# Antibody Fv edits against a VapC family toxin

A tryptophan on one of the target's helices was the most distinctive residue of this site, with a glutamine beside it and a glutamate a turn along. The target was a type II toxin-antitoxin system VapC family toxin from Betaproteobacteria. All structures and binding effects described here came from computational prediction, not laboratory measurement.

Target sequence: MPLLDASAILAYLHGEPGWQAVEPAILDGSAYASPVNVAEVLGKLIDRGVPPDDAQASLAILDLKPLPFAAQEATETARLRAQTRSRGLSLGDRACLATARLHGMAVVTADRVWLDLADSLRLDIQCIRPDASASH

Starting Fv: VH: QVQLVQSGAEVKKPGASVKVSCKASGYTILVHAINWVRQAPGQGLEWMGNIIHYLGNTNYNEKFKNRVTMTRDTSTSTVYMELSSLRSEDTAVYYCARGPAAYFKYWGQGTLVTVSS VL: DIVMTQSPDSLAVSLGERATINCKSSQSLFLSQVNKNGLTWYQQKPGQPPKLLIYWASTRASGVPDRFSGSGSGTDFTLTISSLQAEDVAVYYCQNFLEYPVTFGGGTKVEIK

The two are predicted to dock like this:
């Protein structure tokens, strides 16, 4: 059951390279998102001039399953700061990873840097971007 | 549920332009690209390009890049495809189609554009 | 650009018999992130827009009868109609959806023998 970060959601909405990797989870209703990452996506759409109601409607079509972001998620997000500070992850990035770790979920992201964290965080992390060096 | 309704058939002379509309109902078109695909009589399908409605971003097939313009009107949930400098080989049915993304579940009814002298 | 090549150009099949349509891409359509191939099949009847049949090479779209199936991987794909019905007379197209430009095969016309 994949947990999408903000970058994966935006890639799908915008048809960015790798959007195809997100779609099966959207279509079968198995995609999850933290409210923190939903807020981040909405904020980025609004920054681009999308009216708030339209930004919300655009996200609602995806029918992403929510997960709570409560005290335990907040604490885990803080714990990840030490493990991830050298990678430049935002609060929203850490919130996604923390939520995935607490709920035993795979993470789907557009950021290849996250792949380097899979072993240390004991997470299944999938990057949607095509591997530019592996083209055949 | 989702419907794409296109403007009516057009007859044009060589050198003119045509602007075909595609109005969406049953969903917002803000999220996903609307694609334009044409089909000349007795021929196969040819992708012309797409527009991401709310952002206005376009991707054009290089074959049409200098002659095609895709635009949108968010207030009416409508996108437009304009093809300029028409030639007889542009005679085709023009479809709008929508995904998800780049495989097309929803198709408009088609708009026949006939270019003849 | 990914070139999509269909064969045969036309096919005549007896009612109730199997029809097999091939599609070859100039590049692999496999997406390792989802272990699926980005290939779509459409059916088009005269005077109608194309209708989505199969996506991700083998997933039937909603409302498509079980007699339609897609198979293959990488560069070689097959659409199979296990028992041809009268309403299956149409032109069938394959399509790549991994990269722009979106490209279609040339089509395969299926007729009743």
């Amino acid at each position: 059951m994949p947990l999408l970060d903000a970058s994966a959601i935006l890639a799908y909405l915008h048809g960015e390279p790798g959007w195809q990797a997100v779609e099966p989870a959207i279509l079968d209703g198995s995609a999850y998102a933290s409210p923190v990452n939903v807020a981040e996506v909405l904020g980025k759409l609004i920054d681009r001039g999308v009216p708030p109601d339209d930004a919300q409607a655009s996200l609602a079509i995806l029918d992403l399953k929510p997960l709570p972001f409560a005290a335990q998620e907040a604490t885990e997000t803080a714990r990840l700061r030490a493990q991830t500070r050298s990678r430049g992850l935002s609060l929203g990035d850490r919130a996604c990873l923390a939520t995935a770790r607490l709920h035993g979920m795979a993470v789907v992201t557009a950021d290849r840097v996250w792949l380097d964290l899979a072993d240390s965080l004991r997470l299944d992390i999938q990057c949607i971007r095509p591997d530019a060096s592996a083209s055949h | 549920q989702v419907q794409l309704v296109q403007s009516g058939a057009e007859v044009k002379k060589p050198g003119a332009s045509v602007k075909v509309s595609c109005k969406a109902s049953g969903y917002t078109i803000l999220v996903h690209a609307i694609n334009w695909v044409r089909q000349a009589p007795g021929q196969g399908l040819e992708w012309m390009g797409n527009i991401i409605h709310y952002l206005g971003n376009t991707n054009y097939n290089e074959k049409f890049k200098n002659r095609v313009t895709m635009t949108r009107d968010t207030s009416t949930s409508t996108v437009y495809m304009e093809l300029s400098s028409l030639r007889s080989e542009d005679t085709a049915v023009y479809y709008c189609a929508r995904g998800p993304a780049a495989y097309f579940k929803y198709w408009g009814q088609g708009t026949l554009v006939t270019v003849s002298s | 650009d990914i070139v999509m090549t269909q064969s045969p150009d036309s096919l005549a099949v007896s009612l109730g018999e199997r029809a097999t349509i091939n599609c070859k891409s100039s590049q692999s359509l496999f997406l390792s992130q989802v272990n699926k191939n980005g290939l779509t099949w459409y059916q088009q009847k005269p005077g109608q827009p194309p209708k989505l049949l199969i996506y991700w090479a083998s997933t039937r779209a909603s409302g498509v009868p079980d007699r339609f199936s897609g198979s293959g991987s990488g560069t070689d794909f097959t659409l199979t109609i296990s028992s041809l019905q009268a309403e299956d007379v149409a032109v069938y197209y394959c399509q790549n959806f991994l990269e722009y430009p979106v490209t279609f095969g040339g089509g395969t016309k299926v007729e009743i023998k």

HC and LC mark the binder's heavy and light chains, each numbered sequentially. In the starting model, CDR-H1 and CDR-H2 lay against a patch including target L13, H14, R48, V50 and S58. CDR-H3 and the LC gathered around the helical stretch from target W19 to L27. Each trial was compared with the working design, the best one up to that point.

## Trial 1: HC P100N

Once HC P100N was made, the binder was predicted to grip the target more loosely than the starting design did. The proline, in CDR-H3, had packed against target Y12, whereas the asparagine variant could not be placed with confidence. Proline offers a nonpolar ring and restrains the backbone, and losing either may have mattered. The edit was dropped.

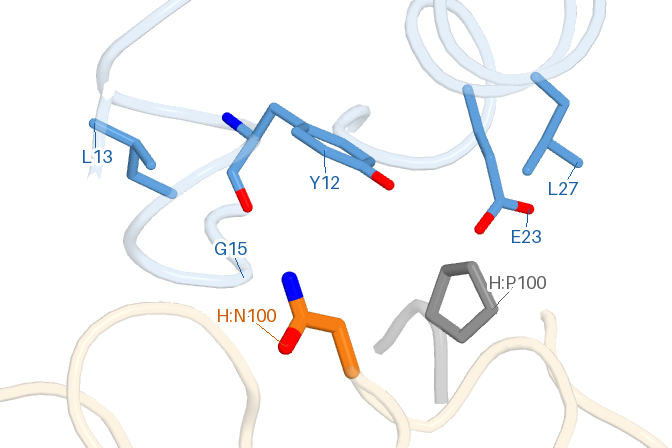
HC P100N laid onto the earlier pose near target Y12, E23 and L27, with the old side chain gray, the new one orange and target residues blue. These views use one predicted model apiece and draw its polar contacts as dashes; a bond that most other predictions lack is treated as absent in the text.

## Trial 2: LC W56H

LC W56H lowered predicted affinity sharply and was discarded. This CDR-L2 tryptophan had rested on target Q20 and P24, a helical turn apart. No reliable pose emerged with histidine, whose smaller, more polar ring probably could not cover the same surface.

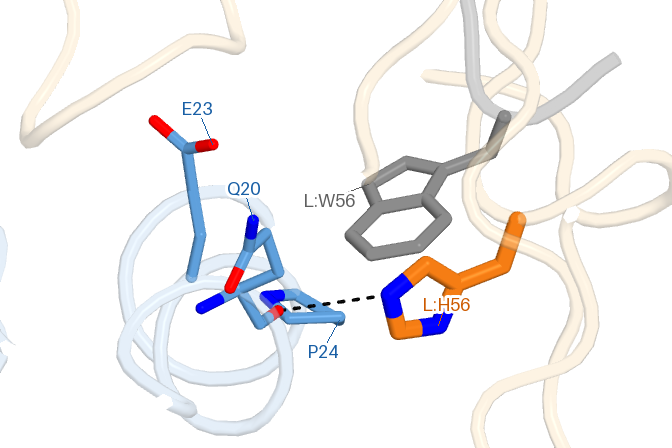
LC W56H with target Q20, E23 and P24.

## Trial 3: HC L55N

HC L55N seemed to hurt modelled binding badly and was not kept. The CDR-H2 leucine had packed on target H14 and R48, and the variant's placement was uncertain. Although those target residues are polar, a histidine ring face and an arginine stem can both accept nonpolar packing, which leucine presumably supplied better than asparagine.

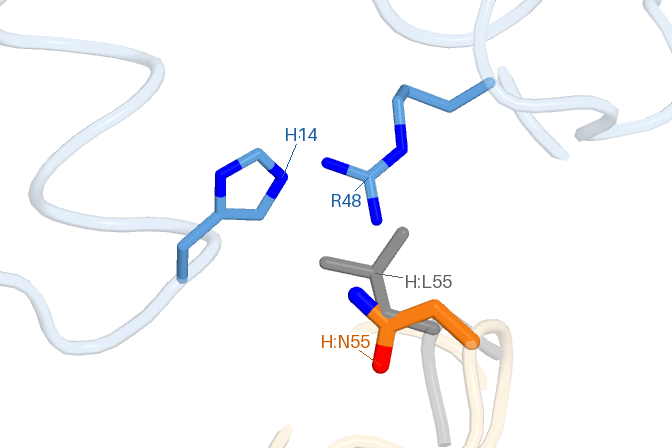
HC L55N laid onto the earlier pose beside target H14 and R48.

## Trial 4: HC V31I

HC V31I was a loss for predicted binding, so valine stayed. In CDR-H1 it had touched target L13 and S58. Isoleucine keeps the branched, nonpolar character and adds one carbon, yet it yielded no dependable pose. Space may have been tight, though the contacts did not establish that.

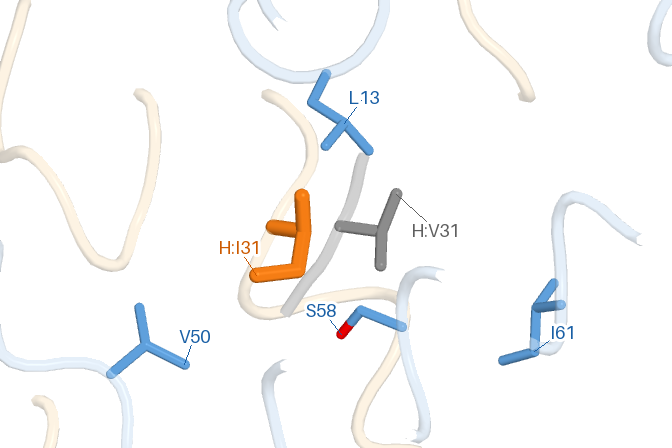
HC V31I among target L13, V50, S58 and I61.

## Trial 5: HC A101P

With HC A101P adopted, the target was expected to be held more tightly. The CDR-H3 alanine had packed only on target W19, while proline kept that contact and also reached target Y12 and G15. Its ring plausibly fitted the aromatic surroundings better and may have steadied the loop. The edit entered the working design.

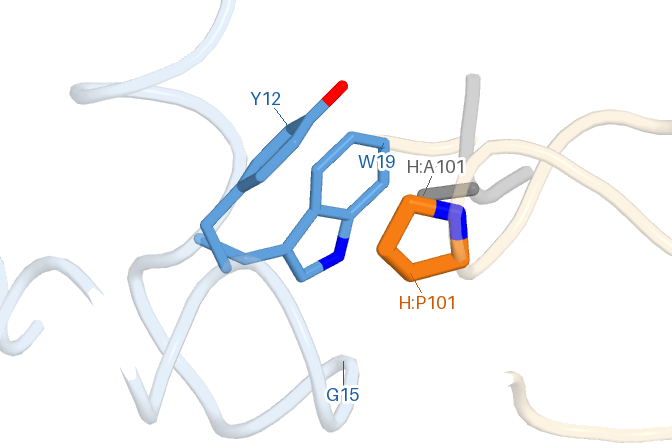
HC A101P with target Y12, G15 and W19.

## Trial 6: LC L98W

Computed binding under LC L98W was impaired, and the edit was set aside. The backbone of this CDR-L3 leucine had hydrogen-bonded to target Q20, but with tryptophan the bond vanished and the residue merely grazed the glutamine. Across the interface, HC Y54 gained target R48 and lost target P51. The replacement may have disturbed the loop's seating and shifted the whole Fv a little.

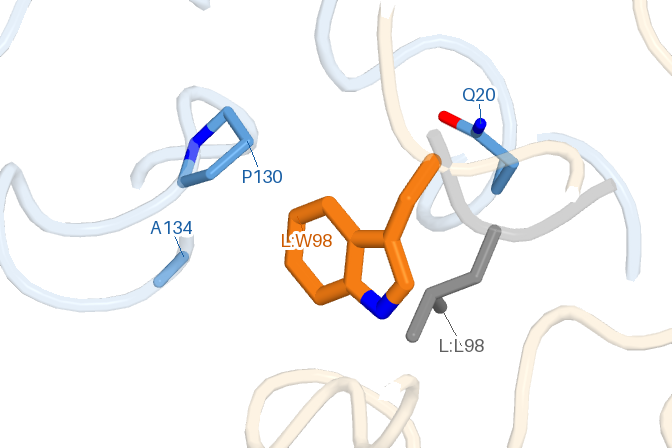
LC L98W near target Q20, P130 and A134.

## Trial 7: LC L31I

Once LC L31I was made, the modelled grip was far looser than the working design's, so leucine was retained. In CDR-L1 it had lain against target Q20 and A21, whereas the isomer gave no trustworthy arrangement. Isoleucine branches closer to the backbone, which suggested that shape mattered here as well as hydrophobicity.

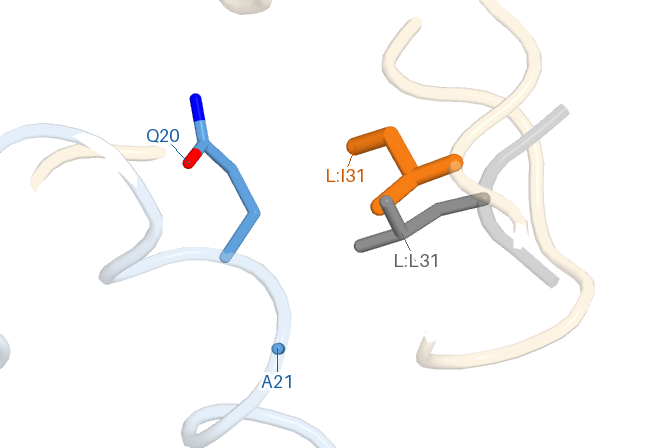
LC L31I beside target Q20 and A21.

## Trial 8: LC L98N

LC L98N cut predicted affinity steeply and was rejected. Leucine's backbone bond to target Q20 gave way to an unresolved binding mode. Asparagine is close to leucine in size, so excess bulk could not account for both this result and the tryptophan one. Leucine may instead have helped hold the loop in its bonding position.

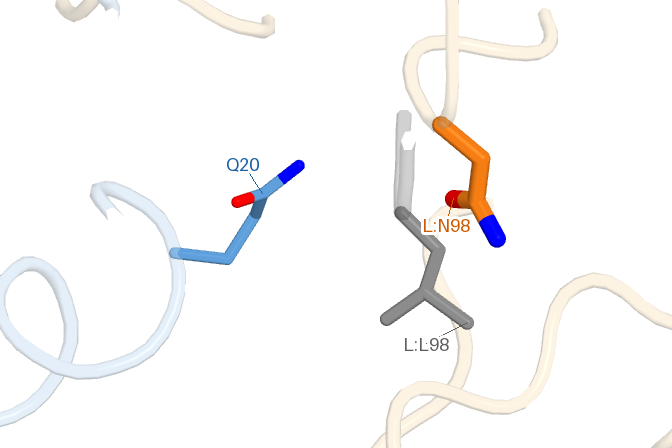
LC L98N beside target Q20.

## Trial 9: HC P100N

HC P100N, now next to HC P101, again seemed to hurt predicted binding. In this background HC P100 had packed on target E23. Asparagine traded that contact for a backbone hydrogen bond to target Y12, and HC H32 came to rest on target L13. The new contacts did not explain the decline, which may have reflected the loss of proline's restraint on the loop. The working design was unchanged.

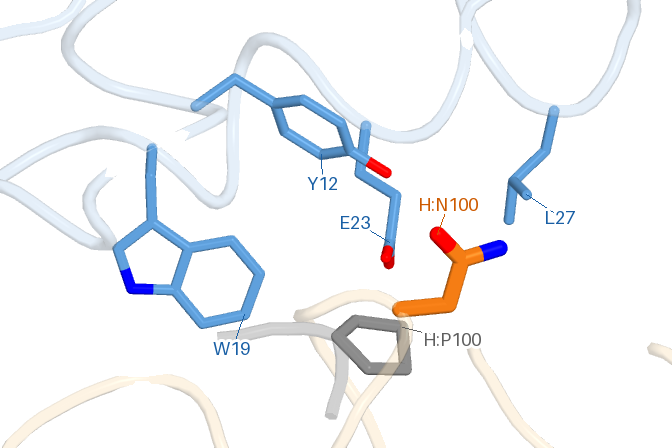
HC P100N with target Y12, W19, E23 and L27.

## Trial 10: HC P100V

HC P100V was a large loss for computed binding and went no further. Where proline had met target E23, valine left the complex without a convincing pose. Since a nonpolar replacement also fared poorly, proline's ring geometry was a likelier requirement than hydrophobicity alone.

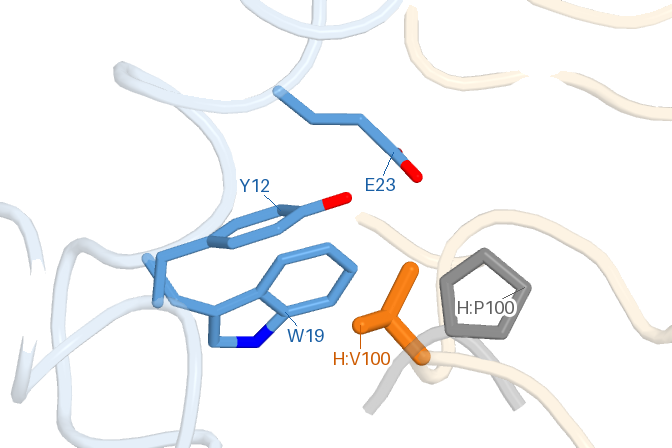
HC P100V near target Y12, W19 and E23.

## Trial 11: LC W56Y

With LC W56Y in place, the target was expected to be held much more weakly, and tryptophan stayed. Besides packing on target Q20 and P24, it now donated a hydrogen bond to target E23. The tyrosine variant could not be positioned reliably. Tyrosine and histidine are both aromatic and can donate hydrogen bonds, but apparently neither reproduced the indole's breadth and geometry.

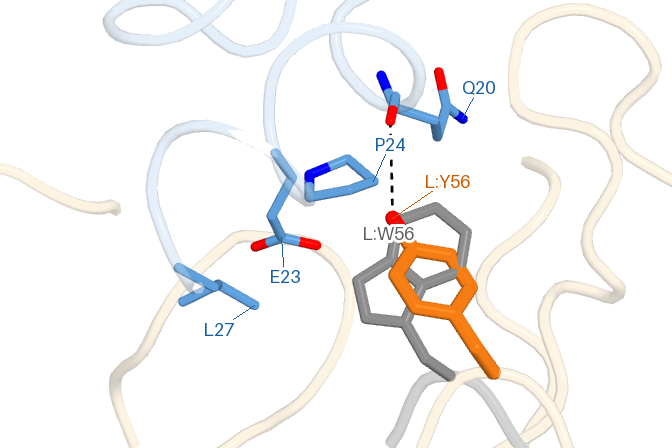
LC W56Y with target Q20, E23, P24 and L27.

## Trial 12: LC K36F

Predicted binding under LC K36F was severely impaired, so the edit was abandoned. The CDR-L1 lysine had packed on target P24, and phenylalanine produced no credible pose. A rigid ring may not have fitted where a flexible chain did, although the lost charge could also have mattered.

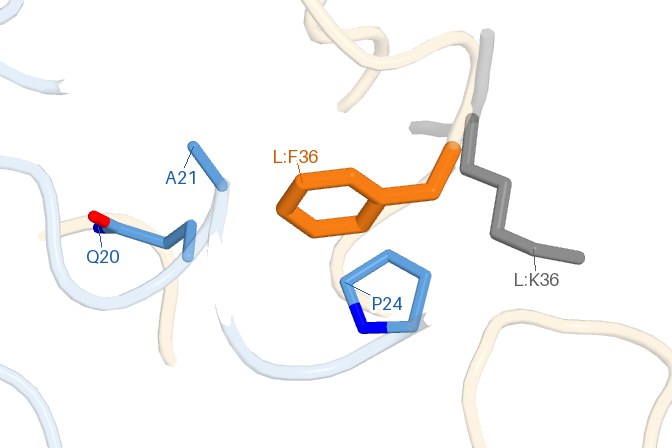
LC K36F near target Q20, A21 and P24.

## Trial 13: LC L98Q

Once LC L98Q was made, the binder was predicted to grip far more loosely, and leucine remained. Its backbone bond to target Q20 could not be confirmed in the variant, whose placement was doubtful. Like tryptophan and asparagine, glutamine suggested that a side chain can matter even when the visible contact runs through the backbone.

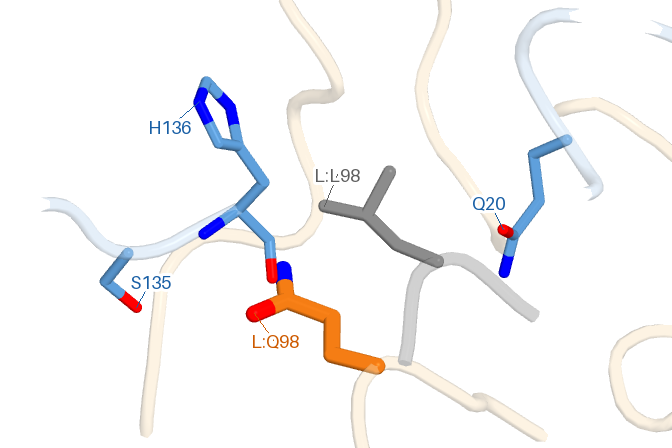
LC L98Q near target Q20, S135 and H136.

## Trial 14: HC A102S

HC A102S raised predicted affinity and joined HC A101P in the working design. The CDR-H3 alanine had packed on target W19. Serine preserved this and hydrogen-bonded to target E23 through both side chain and backbone. A small hydroxyl suits a carboxylate while adding little bulk, which probably explained the gain.

Elsewhere, HC P100 picked up target L27 and LC L98 packed on target Q20. HC V31 lost target V50, HC P101 lost target G15, and HC Y103 lost target W19.

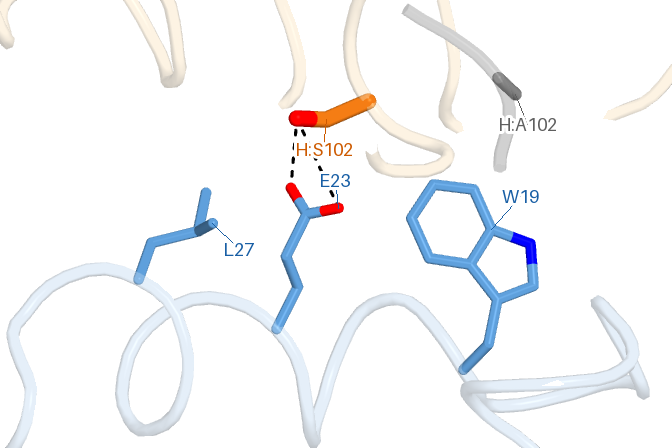
HC A102S with target W19, E23 and L27, the old binder laid onto the new pose.

## Trial 15: HC Y103Q

HC Y103Q seemed to help modelled binding and was carried forward. This CDR-H3 tyrosine had bonded to target E23 in the starting design but by now only brushed target L27. Glutamine made glancing contact with both. HC P100 moved from target L27 to W19, HC P101 lost target Y12, and HC S102 lost its backbone bond to target E23. These changes offered no clear explanation, though removing an underused ring may have let the loop settle.

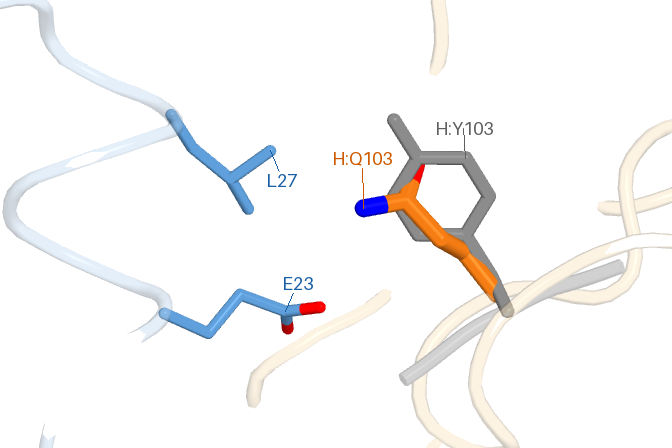
HC Y103Q beside target E23 and L27.

## The final design

The best design overall carried HC A101P/A102S/Y103Q, all in CDR-H3. It was predicted to bind far better than the start, with moderate confidence in the modelled interface.

Final Fv: VH: QVQLVQSGAEVKKPGASVKVSCKASGYTILVHAINWVRQAPGQGLEWMGNIIHYLGNTNYNEKFKNRVTMTRDTSTSTVYMELSSLRSEDTAVYYCARGPPSQFKYWGQGTLVTVSS VL: DIVMTQSPDSLAVSLGERATINCKSSQSLFLSQVNKNGLTWYQQKPGQPPKLLIYWASTRASGVPDRFSGSGSGTDFTLTISSLQAEDVAVYYCQNFLEYPVTFGGGTKVEIK

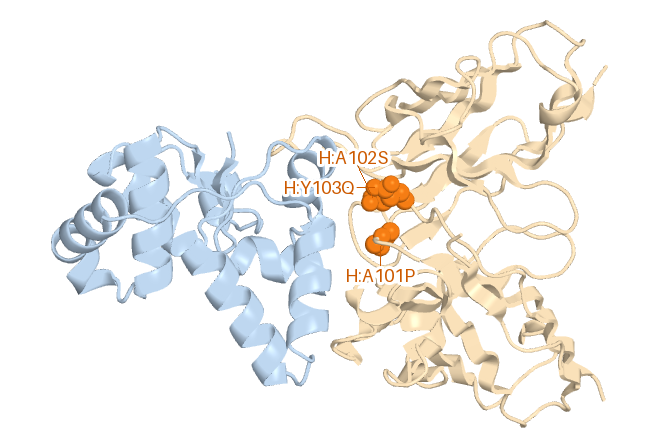
The whole final complex, with the target pale blue, the binder pale orange and the side chains changed by HC A101P/A102S/Y103Q as orange spheres.

## What the target wants from a binder

The predictions favored compact CDR-H3 residues against target W19: prolines at HC 100 and 101, then serine at HC 102, whose hydroxyl could reach target E23. Glutamine was preferred to tyrosine at the lightly engaged HC 103.

Along target Q20, A21 and P24, they favored tryptophan at LC 56, which also bonded to target E23, with leucine at LC 31 and lysine at LC 36. Leucine at LC 98 kept a backbone bond to target Q20, as did the unedited LC F97. On the other patch, they favored leucine at HC 55 against target H14, L45 and R48, and valine at HC 31 against target S58 and I61.

The changes to avoid, by these predictions, were amides in place of the contacting leucines, smaller aromatics at LC 56, large rings at LC 36 or 98, and loss of the proline at HC 100. Even isoleucine for HC V31 or LC L31 was disfavored, so similar chemistry was no guarantee of a similar fit.